Client: A loop valine on my target, the glycine cleavage H-protein from Lactobacillaceae, sits against three aromatic side chains of an antibody Fv.

The target sequence is: MATKNTYFWTKQQADGTIRVGLNDQGRDDLGQVSFIDLPAVGTELTVGGKFISLEAEKAVTDLESPVAGTIVAVNEQLADQPEALSSSDDQQNWIVAVK

The starting Fv is: VH: EVQLQESGPSLVKPSQTLSLTCSVTGDSLTSDFWSWIRKFPGNKLEYMGYIVDPEHLHYHPSLKSRISITRDTSKNQHYLQLSSVTTEDTATYYCANGILEYWGEGTLVTVSA VL: DIVLTQSPATLSVTPGDSVSLSCRASQSVSSYLHWYQQKSHESPRLLIKYATELESGIPSRFSGSGSGTDFTLSINSVETEDFGMYFCQQNRRTPWTFGGGTKLEIK

Predicted starting complex, target first:
């Protein structure tokens, strides 16, 4: 079952991974993020399965994964500085790399 | 059934490089995650690092200047190199797969003059 | 680094007793906390993953609970094969860390 990607951008990388980050719709709908429960490296994701939990100005919500695979990298900065998700710069607002 | 086996020297002299091989057999590997862990005398476990591929790896910060984890997919083997060893590196070394679901048998390495 | 503190260091029990082993994290690891058993001369064996999920093939007398910073491994009616070392391990943040262990021994 495919789930429509509402809040996340995805980008194929040259190393064979897919990067996932917060898109403009997510920033608009959620407002500034104050807390993110980041998944861990090694976690298996499924499309439409559990991905992250956020606390933000406009919502506290659990969000579903737009991709399947194994998390091989996490933007660990977000654990201490979740406001980086409010940036439109993909180098700041990326969350995981999946393979 | 997945099987992991460490191999390498059991005795290494101080200042040398410790080199270990993890050989993997079996048809049901589900993870590209390969880890090295060591257990010191006194039952203390230390996670040394992992590799998925050359662009996605992690080393424990205290080992970063001395450690290398590499893989050879054609041989289904993963390697640990730890340079400039001291007697404090005496431990049982394990390789593991996934979120540490599968562990090798472990190999005791003694660092002694 | 996230420090995992296990207590007690040693727990002496009679087969048939029920026990609880504690693991406390220095900062939240959410549910990214796993439990391992290691008997003498054996490799560690995964018992519980993600705080509460029983690994396939592990007897149902083992269970895990907790989230965030306080975690418990419970063994309902200890059997003679259960004596050995128990470790918790977190993979929430690098470097991944282990607790110091609890030795479960016969009284």
């Amino acid at each position: 079952m495919a789930t429509k990607n509402t809040y996340f951008w995805t980008k194929q990388q040259a190393d064979g991974t897919i990067r996932v980050g917060l898109n403009d719709q997510g920033r608009d709908d959620l407002g500034q993020v104050s807390f993110i429960d980041l998944p861990a490296v090694g976690t298996e994701l499924t499309v439409g399965g559990k991905f992250i939990s956020l606390e933000a100005e406009k919502a506290v919500t659990d969000l579903e994964s737009p991709v399947a695979g194994t998390i091989v990298a996490v933007n660990e900065q977000l654990a201490d500085q979740p406001e980086a998700l409010s940036s439109s710069d993909d180098q700041q607002n990326w969350i995981v790399a999946v393979k | 059934e997945v099987q992991l086996q460490e191999s390498g020297p059991s005795l290494v002299k101080p200042s040398q490089t410790l080199s270990l091989t993890c050989s993997v057999t079996g048809d049901s590997l589900t993870s590209d995650f390969w880890s090295w862990i060591r257990k010191f005398p006194g039952n203390k476990l230390e996670y040394m690092g992992y590799i998925v591929d050359p662009e996605h790896l992690h080393y424990h910060p205290s080992l970063k200047s001395r450690i290398s984890i590499t893989r050879d997919t054609s041989k289904n083997q993963h390697y640990l190199q730890l340079s400039s060893v001291t007697t404090e590196d005496t431990a049982t070394y394990y390789c593991a797969n996934g979120i540490l679901e599968y562990w090798g048998e472990g190999t005791l390495v003694t660092v002694s003059a | 680094d996230i420090v995992l503190t296990q207590s007690p260091a040693t727990l002496s029990v009679t087969p048939g007793d029920s026990v609880s082993l504690s693991c406390r994290a220095s900062q939240s690891v959410s549910s990214y906390l796993h439990w391992y058993q290691q008997k003498s001369h054996e490799s560690p064996r995964l018992l519980i993953k993600y705080a509460t999920e029983l690994e396939s093939g592990i007897p149902s007398r083992f269970s895990g609970s907790g989230s965030g910073t306080d975690f418990t491994l419970s063994i309902n009616s200890v059997e003679t094969e259960d004596f050995g070392m128990y470790f918790c391990q977190q993979n929430r943040r690098t470097p991944w860390t282990f607790g110091g262990g609890t030795k479960l021994e016969i009284k």

How do they meet?

Consultant: The structures, and every verdict on whether binding rises, falls or holds, are computed rather than measured. Numbering runs sequentially along each chain. HC and LC mark the antibody's heavy and light chains, and unlabelled residues belong to the target. Your valine is Val41, contacted by HC Phe33, HC Tyr50 and LC Trp96. Around it, the light chain reaches Asp37, Pro39 and Ala40, while the heavy chain reaches Asp15, Val72 and Lys99.

Client: What does LC R92Y/R93K do?

Consultant: It is predicted to be severely damaging. In CDR-L3, LC Arg92 forms a salt bridge with Asp37, while LC Arg93 only grazes Glu76 and Ala79. The variant cannot be placed reliably on the target, so its contacts are unknown, and neither mutation can be blamed alone.

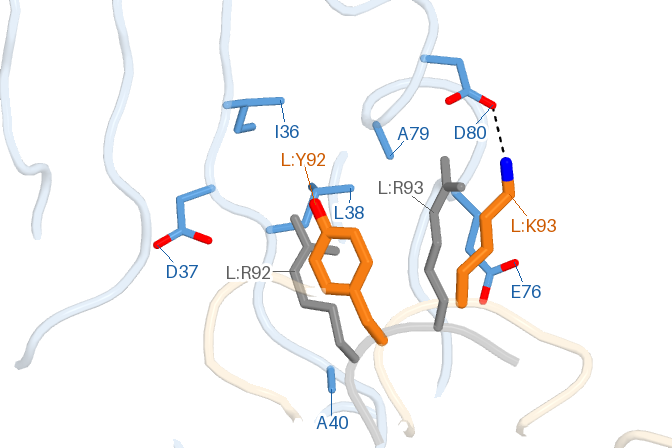
LC R92Y/R93K near Asp37, Glu76 and Ala79, with old side chains gray, new ones orange and target residues blue. Only one of the repeated predictions is pictured each time, with dashes for its possible hydrogen bonds; the discussion ignores those that don't recur across predictions.

Client: And LC Y32F?

Consultant: Predicted affinity falls. LC Tyr32, in CDR-L1, rests against Pro39 and Ala40. Phenylalanine keeps both and adds Leu38, though HC Phe33 loses Thr70. The hydroxyl may matter, but the contacts do not show why.

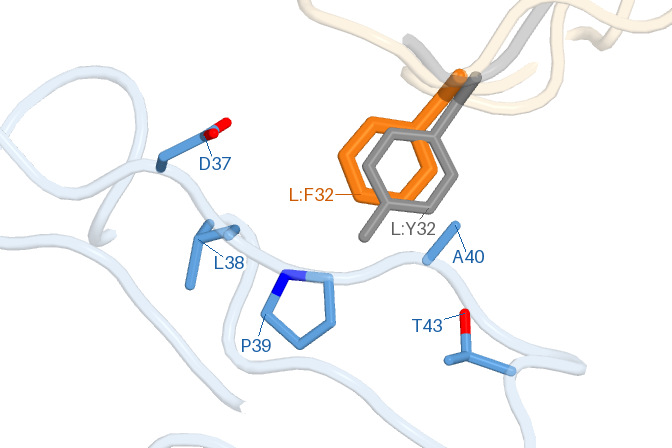
LC Y32F beside Leu38, Pro39 and Ala40.

Client: What about HC F33Y?

Consultant: It scores far below the starting design. HC Phe33, in CDR-H1, covers Val41, Gly42, Thr70 and Val72. With tyrosine, no dependable binding arrangement emerges. Perhaps this largely nonpolar patch cannot accommodate an added hydroxyl.

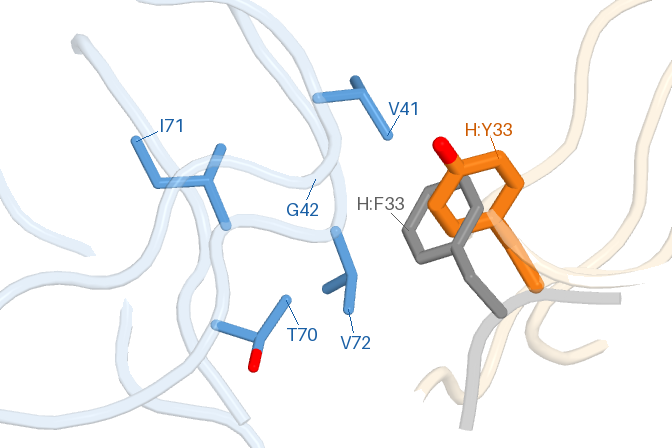
HC F33Y among Val41, Gly42, Thr70 and Val72.

Client: How does LC R92K fare?

Consultant: Predicted binding is improved, making this the incumbent, the design that subsequent mutations build on. Lysine keeps the Asp37 salt bridge and adds a hydrogen bond to the Leu38 backbone, which its compact charged tip may reach more easily. LC Thr94 also gains contact with Glu76, including a backbone hydrogen bond, while HC Phe33 loses Thr70.

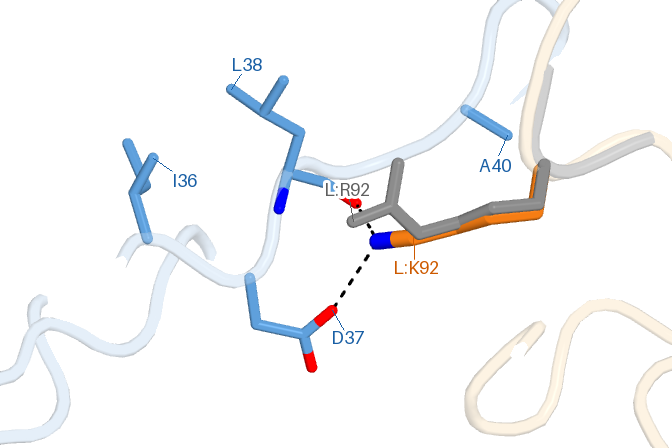
LC R92K beside Asp37 and Leu38.

Client: What happens with LC S30R?

Consultant: Predicted affinity falls sharply. LC Ser30, in CDR-L1, hydrogen-bonds to Asp37. Arginine makes a salt bridge and a backbone hydrogen bond there, but brings its positive charge near Lys50. LC Asn91 also loses its hydrogen bond to the Val41 backbone. Those costs seem to outweigh the new contacts.

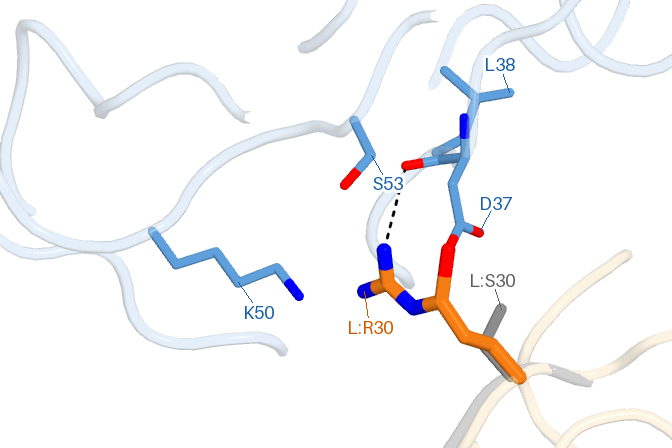
LC S30R near Asp37 and Lys50.

Client: And LC Y32L?

Consultant: This variant is predicted to bind worse. Leucine retains Ala40 but gives up Pro39, and the bond from LC Asn91 to Val41 disappears. A branched side chain probably covers this loop less well than tyrosine does.

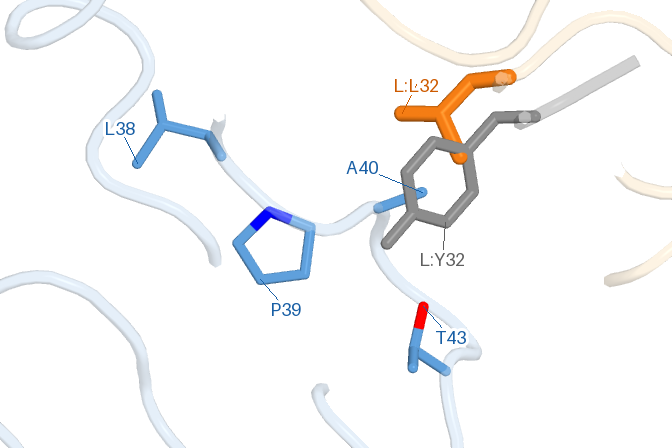
LC Y32L beside Pro39 and Ala40.

Client: What does HC D53L do?

Consultant: It is predicted to be tolerated, with binding about unchanged, and the incumbent stays. In CDR-H2, a salt bridge to Lys99 gives way to leucine resting against that lysine. HC Asp32 takes over the bridge, which may compensate, while HC His56 loses its packing against Asp15.

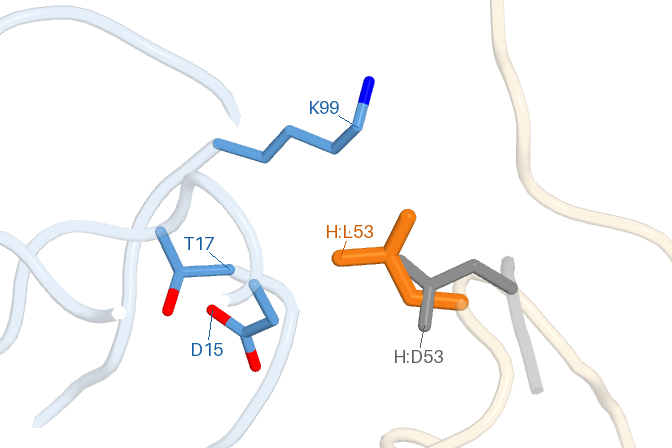
HC D53L near Asp15 and Lys99.

Client: How about LC S30Y?

Consultant: Predicted binding is greatly reduced. Tyrosine lies against Phe35 and Asp37 but forfeits serine's hydrogen bond. As with arginine, LC Asn91 loses its bond to Val41, suggesting that bulk here disturbs the neighbouring fit.

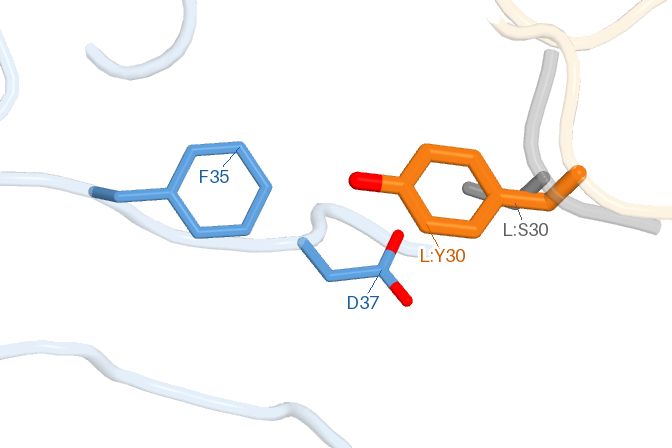
LC S30Y beside Phe35 and Asp37.

Client: And LC K92Y?

Consultant: It scores below the incumbent. Tyrosine merely brushes Asp37, Leu38 and Ala40, replacing neither lysine's salt bridge nor its hydrogen bond. LC Thr94 also lets go of Glu76. HC Phe33 regains Thr70, apparently too little to offset the lost polar contacts.

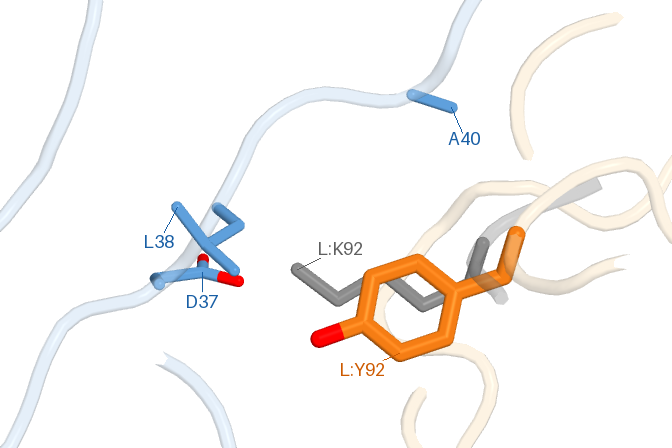
LC K92Y near Asp37, Leu38 and Ala40.

Client: What about HC E55F?

Consultant: It is predicted to be advantageous and is carried forward. HC Glu55, in CDR-H2, holds a negative charge close to Asp15. Phenylalanine makes only glancing contact there, so the gain probably owes more to relieved repulsion than to new packing.

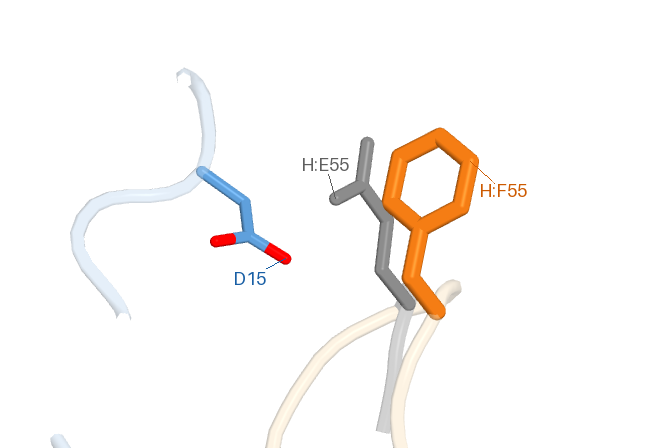
HC E55F beside Asp15.

Client: How does LC K92Q compare?

Consultant: Predicted affinity falls. Glutamine hydrogen-bonds to both Asp37 and the Leu38 backbone, and HC Phe55 settles against Asp15, but the salt bridge is gone. Since the partners stay the same, lysine's charge appears to matter.

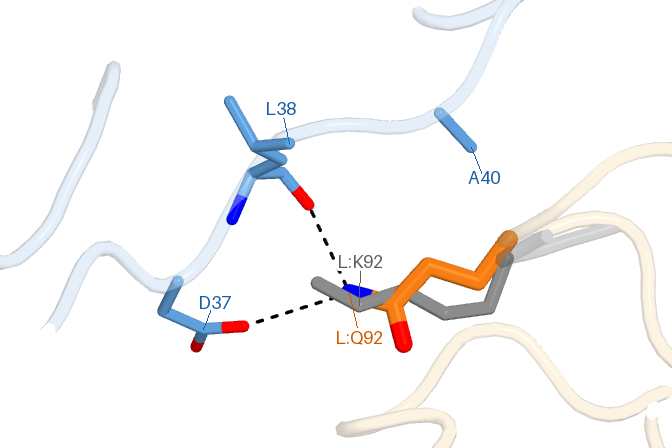
LC K92Q beside Asp37 and Leu38.

Client: And HC E101G/LC S31E?

Consultant: The pair is predicted to bind better, and both mutations join the incumbent. LC Ser31, in CDR-L1, has no steady target contact, whereas glutamate forms a salt bridge with Lys50. HC position 101, in CDR-H3, makes no lasting contact before or after. HC Phe55 also now packs against Asp15. The new bridge is a plausible cause, but no variant separates the two mutations.

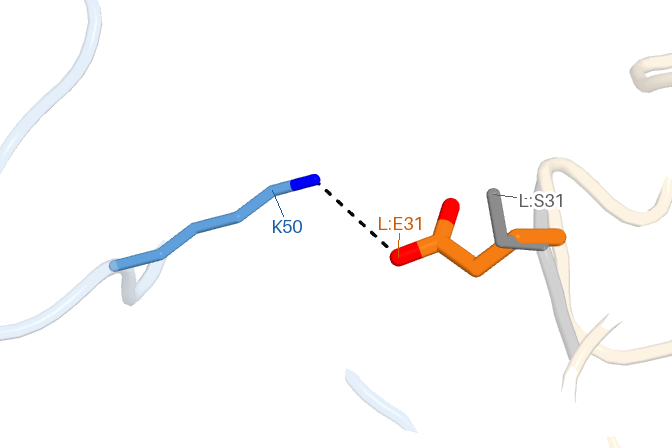
LC S31E beside Lys50.

Client: What happens with LC Y32R?

Consultant: It scores far below the incumbent. Arginine keeps Ala40 and hydrogen-bonds to Thr43 but leaves Pro39. Nearby links break too: LC Ser30 to Asp37, LC Glu31 to Lys50, and LC Asn91 to Val41. Tyrosine may help hold this whole region in register.

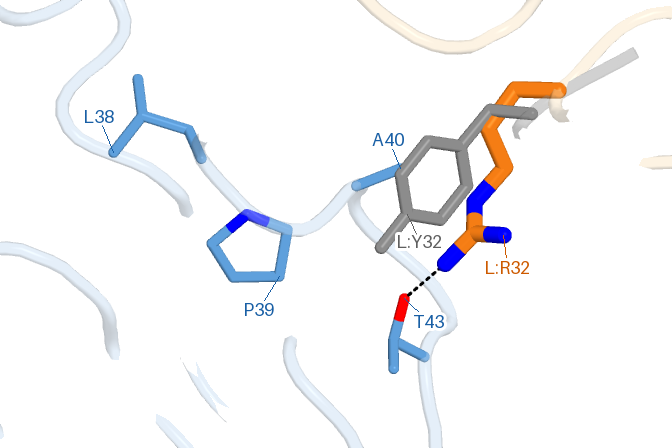
LC Y32R near Pro39, Ala40 and Thr43.

Client: How about HC F55E/LC K92Q?

Consultant: Predicted binding is reduced. HC Glu55 replaces packing against Asp15 with a like charge, and LC Gln92 trades the Asp37 salt bridge for a hydrogen bond while keeping Leu38. LC Glu31 also sits near the similarly charged Asp37. The result agrees with the earlier single mutations at both positions.

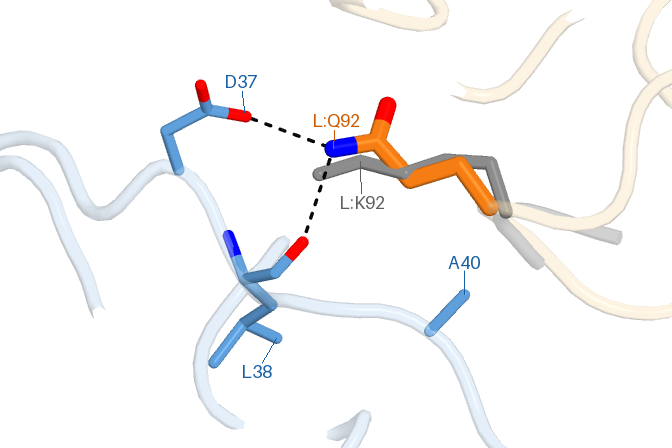
LC K92Q near Asp37, Leu38 and Ala40.

Client: And HC I99A/LC T94N?

Consultant: This variant is predicted to bind worse. HC Ile99, in CDR-H3, only skims Val41 and Gly42 in the incumbent, and alanine sits against Gly42. In CDR-L3, asparagine keeps a hydrogen bond to Glu76 but loses threonine's packing and backbone bond. LC Arg93 loses its Glu76 salt bridge and Ala79 contact, and LC Glu31 nears Asp37. A looser hold on the target's helix may be responsible, though neither mutation is isolated.

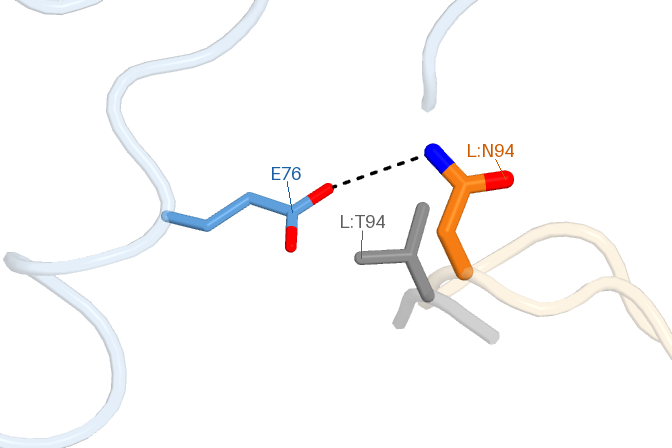
LC T94N beside Glu76.

Client: What does HC F33Q do?

Consultant: It is predicted to be damaging. Where phenylalanine spans Val41, Gly42, Thr70 and Val72, glutamine scarcely reaches Val41 and Gly42. HC His56 loses packing against Asp15, and LC Glu31 approaches Asp37. As with tyrosine, added polarity seems poorly suited to this patch.

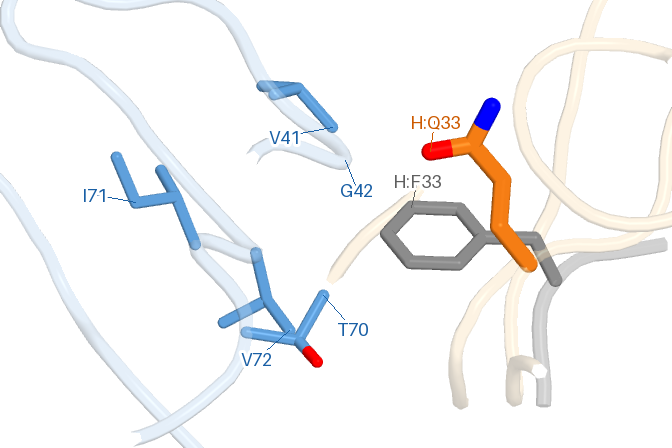
HC F33Q among Val41, Gly42, Thr70 and Val72.

Client: Which design comes out best overall?

Consultant: The one carrying HC E55F/E101G and LC S31E/R92K. It is predicted to bind far better than the starting design, and its interface is modelled with confidence.

Its sequence is: VH: EVQLQESGPSLVKPSQTLSLTCSVTGDSLTSDFWSWIRKFPGNKLEYMGYIVDPFHLHYHPSLKSRISITRDTSKNQHYLQLSSVTTEDTATYYCANGILGYWGEGTLVTVSA VL: DIVLTQSPATLSVTPGDSVSLSCRASQSVSEYLHWYQQKSHESPRLLIKYATELESGIPSRFSGSGSGTDFTLSINSVETEDFGMYFCQQNKRTPWTFGGGTKLEIK

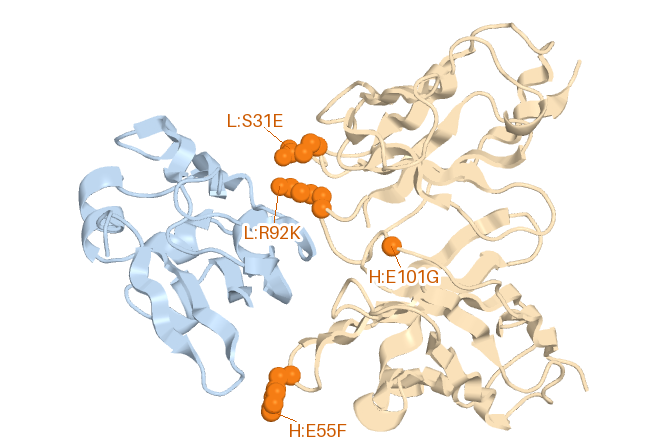
The final complex, with the target pale blue, the binder pale orange and side chains that differ from the start as orange spheres.

Client: So what does this target want from a binder?

Consultant: The predictions favor an aromatic centre bordered by matched charges. At the centre, they favor phenylalanine at HC 33 over Val41 and Val72, and tyrosine at LC 32 against Pro39 and Ala40. HC Tyr50, LC Trp96 and LC Asn91 also contact Val41, although no variant changes them.

Around that centre, they favor lysine at LC 92 for Asp37 and the Leu38 backbone, a small hydrogen-bonding serine at LC 30, and an uncharged residue such as phenylalanine at HC 55 beside Asp15. Glutamate at LC 31 facing Lys50, and LC Arg93 and LC Thr94 along the Glu76 helix, look useful, but that evidence comes from paired mutations. HC 53 accepts aspartate or leucine beside Lys99.

The predictions argue against bulk at LC 30, polar groups at HC 33, replacing LC Tyr32, removing the positive charge at LC 92, and placing like charges near Asp15 or Lys50. Weigh each new contact against what its neighbours lose, especially the hydrogen bond to the Val41 backbone.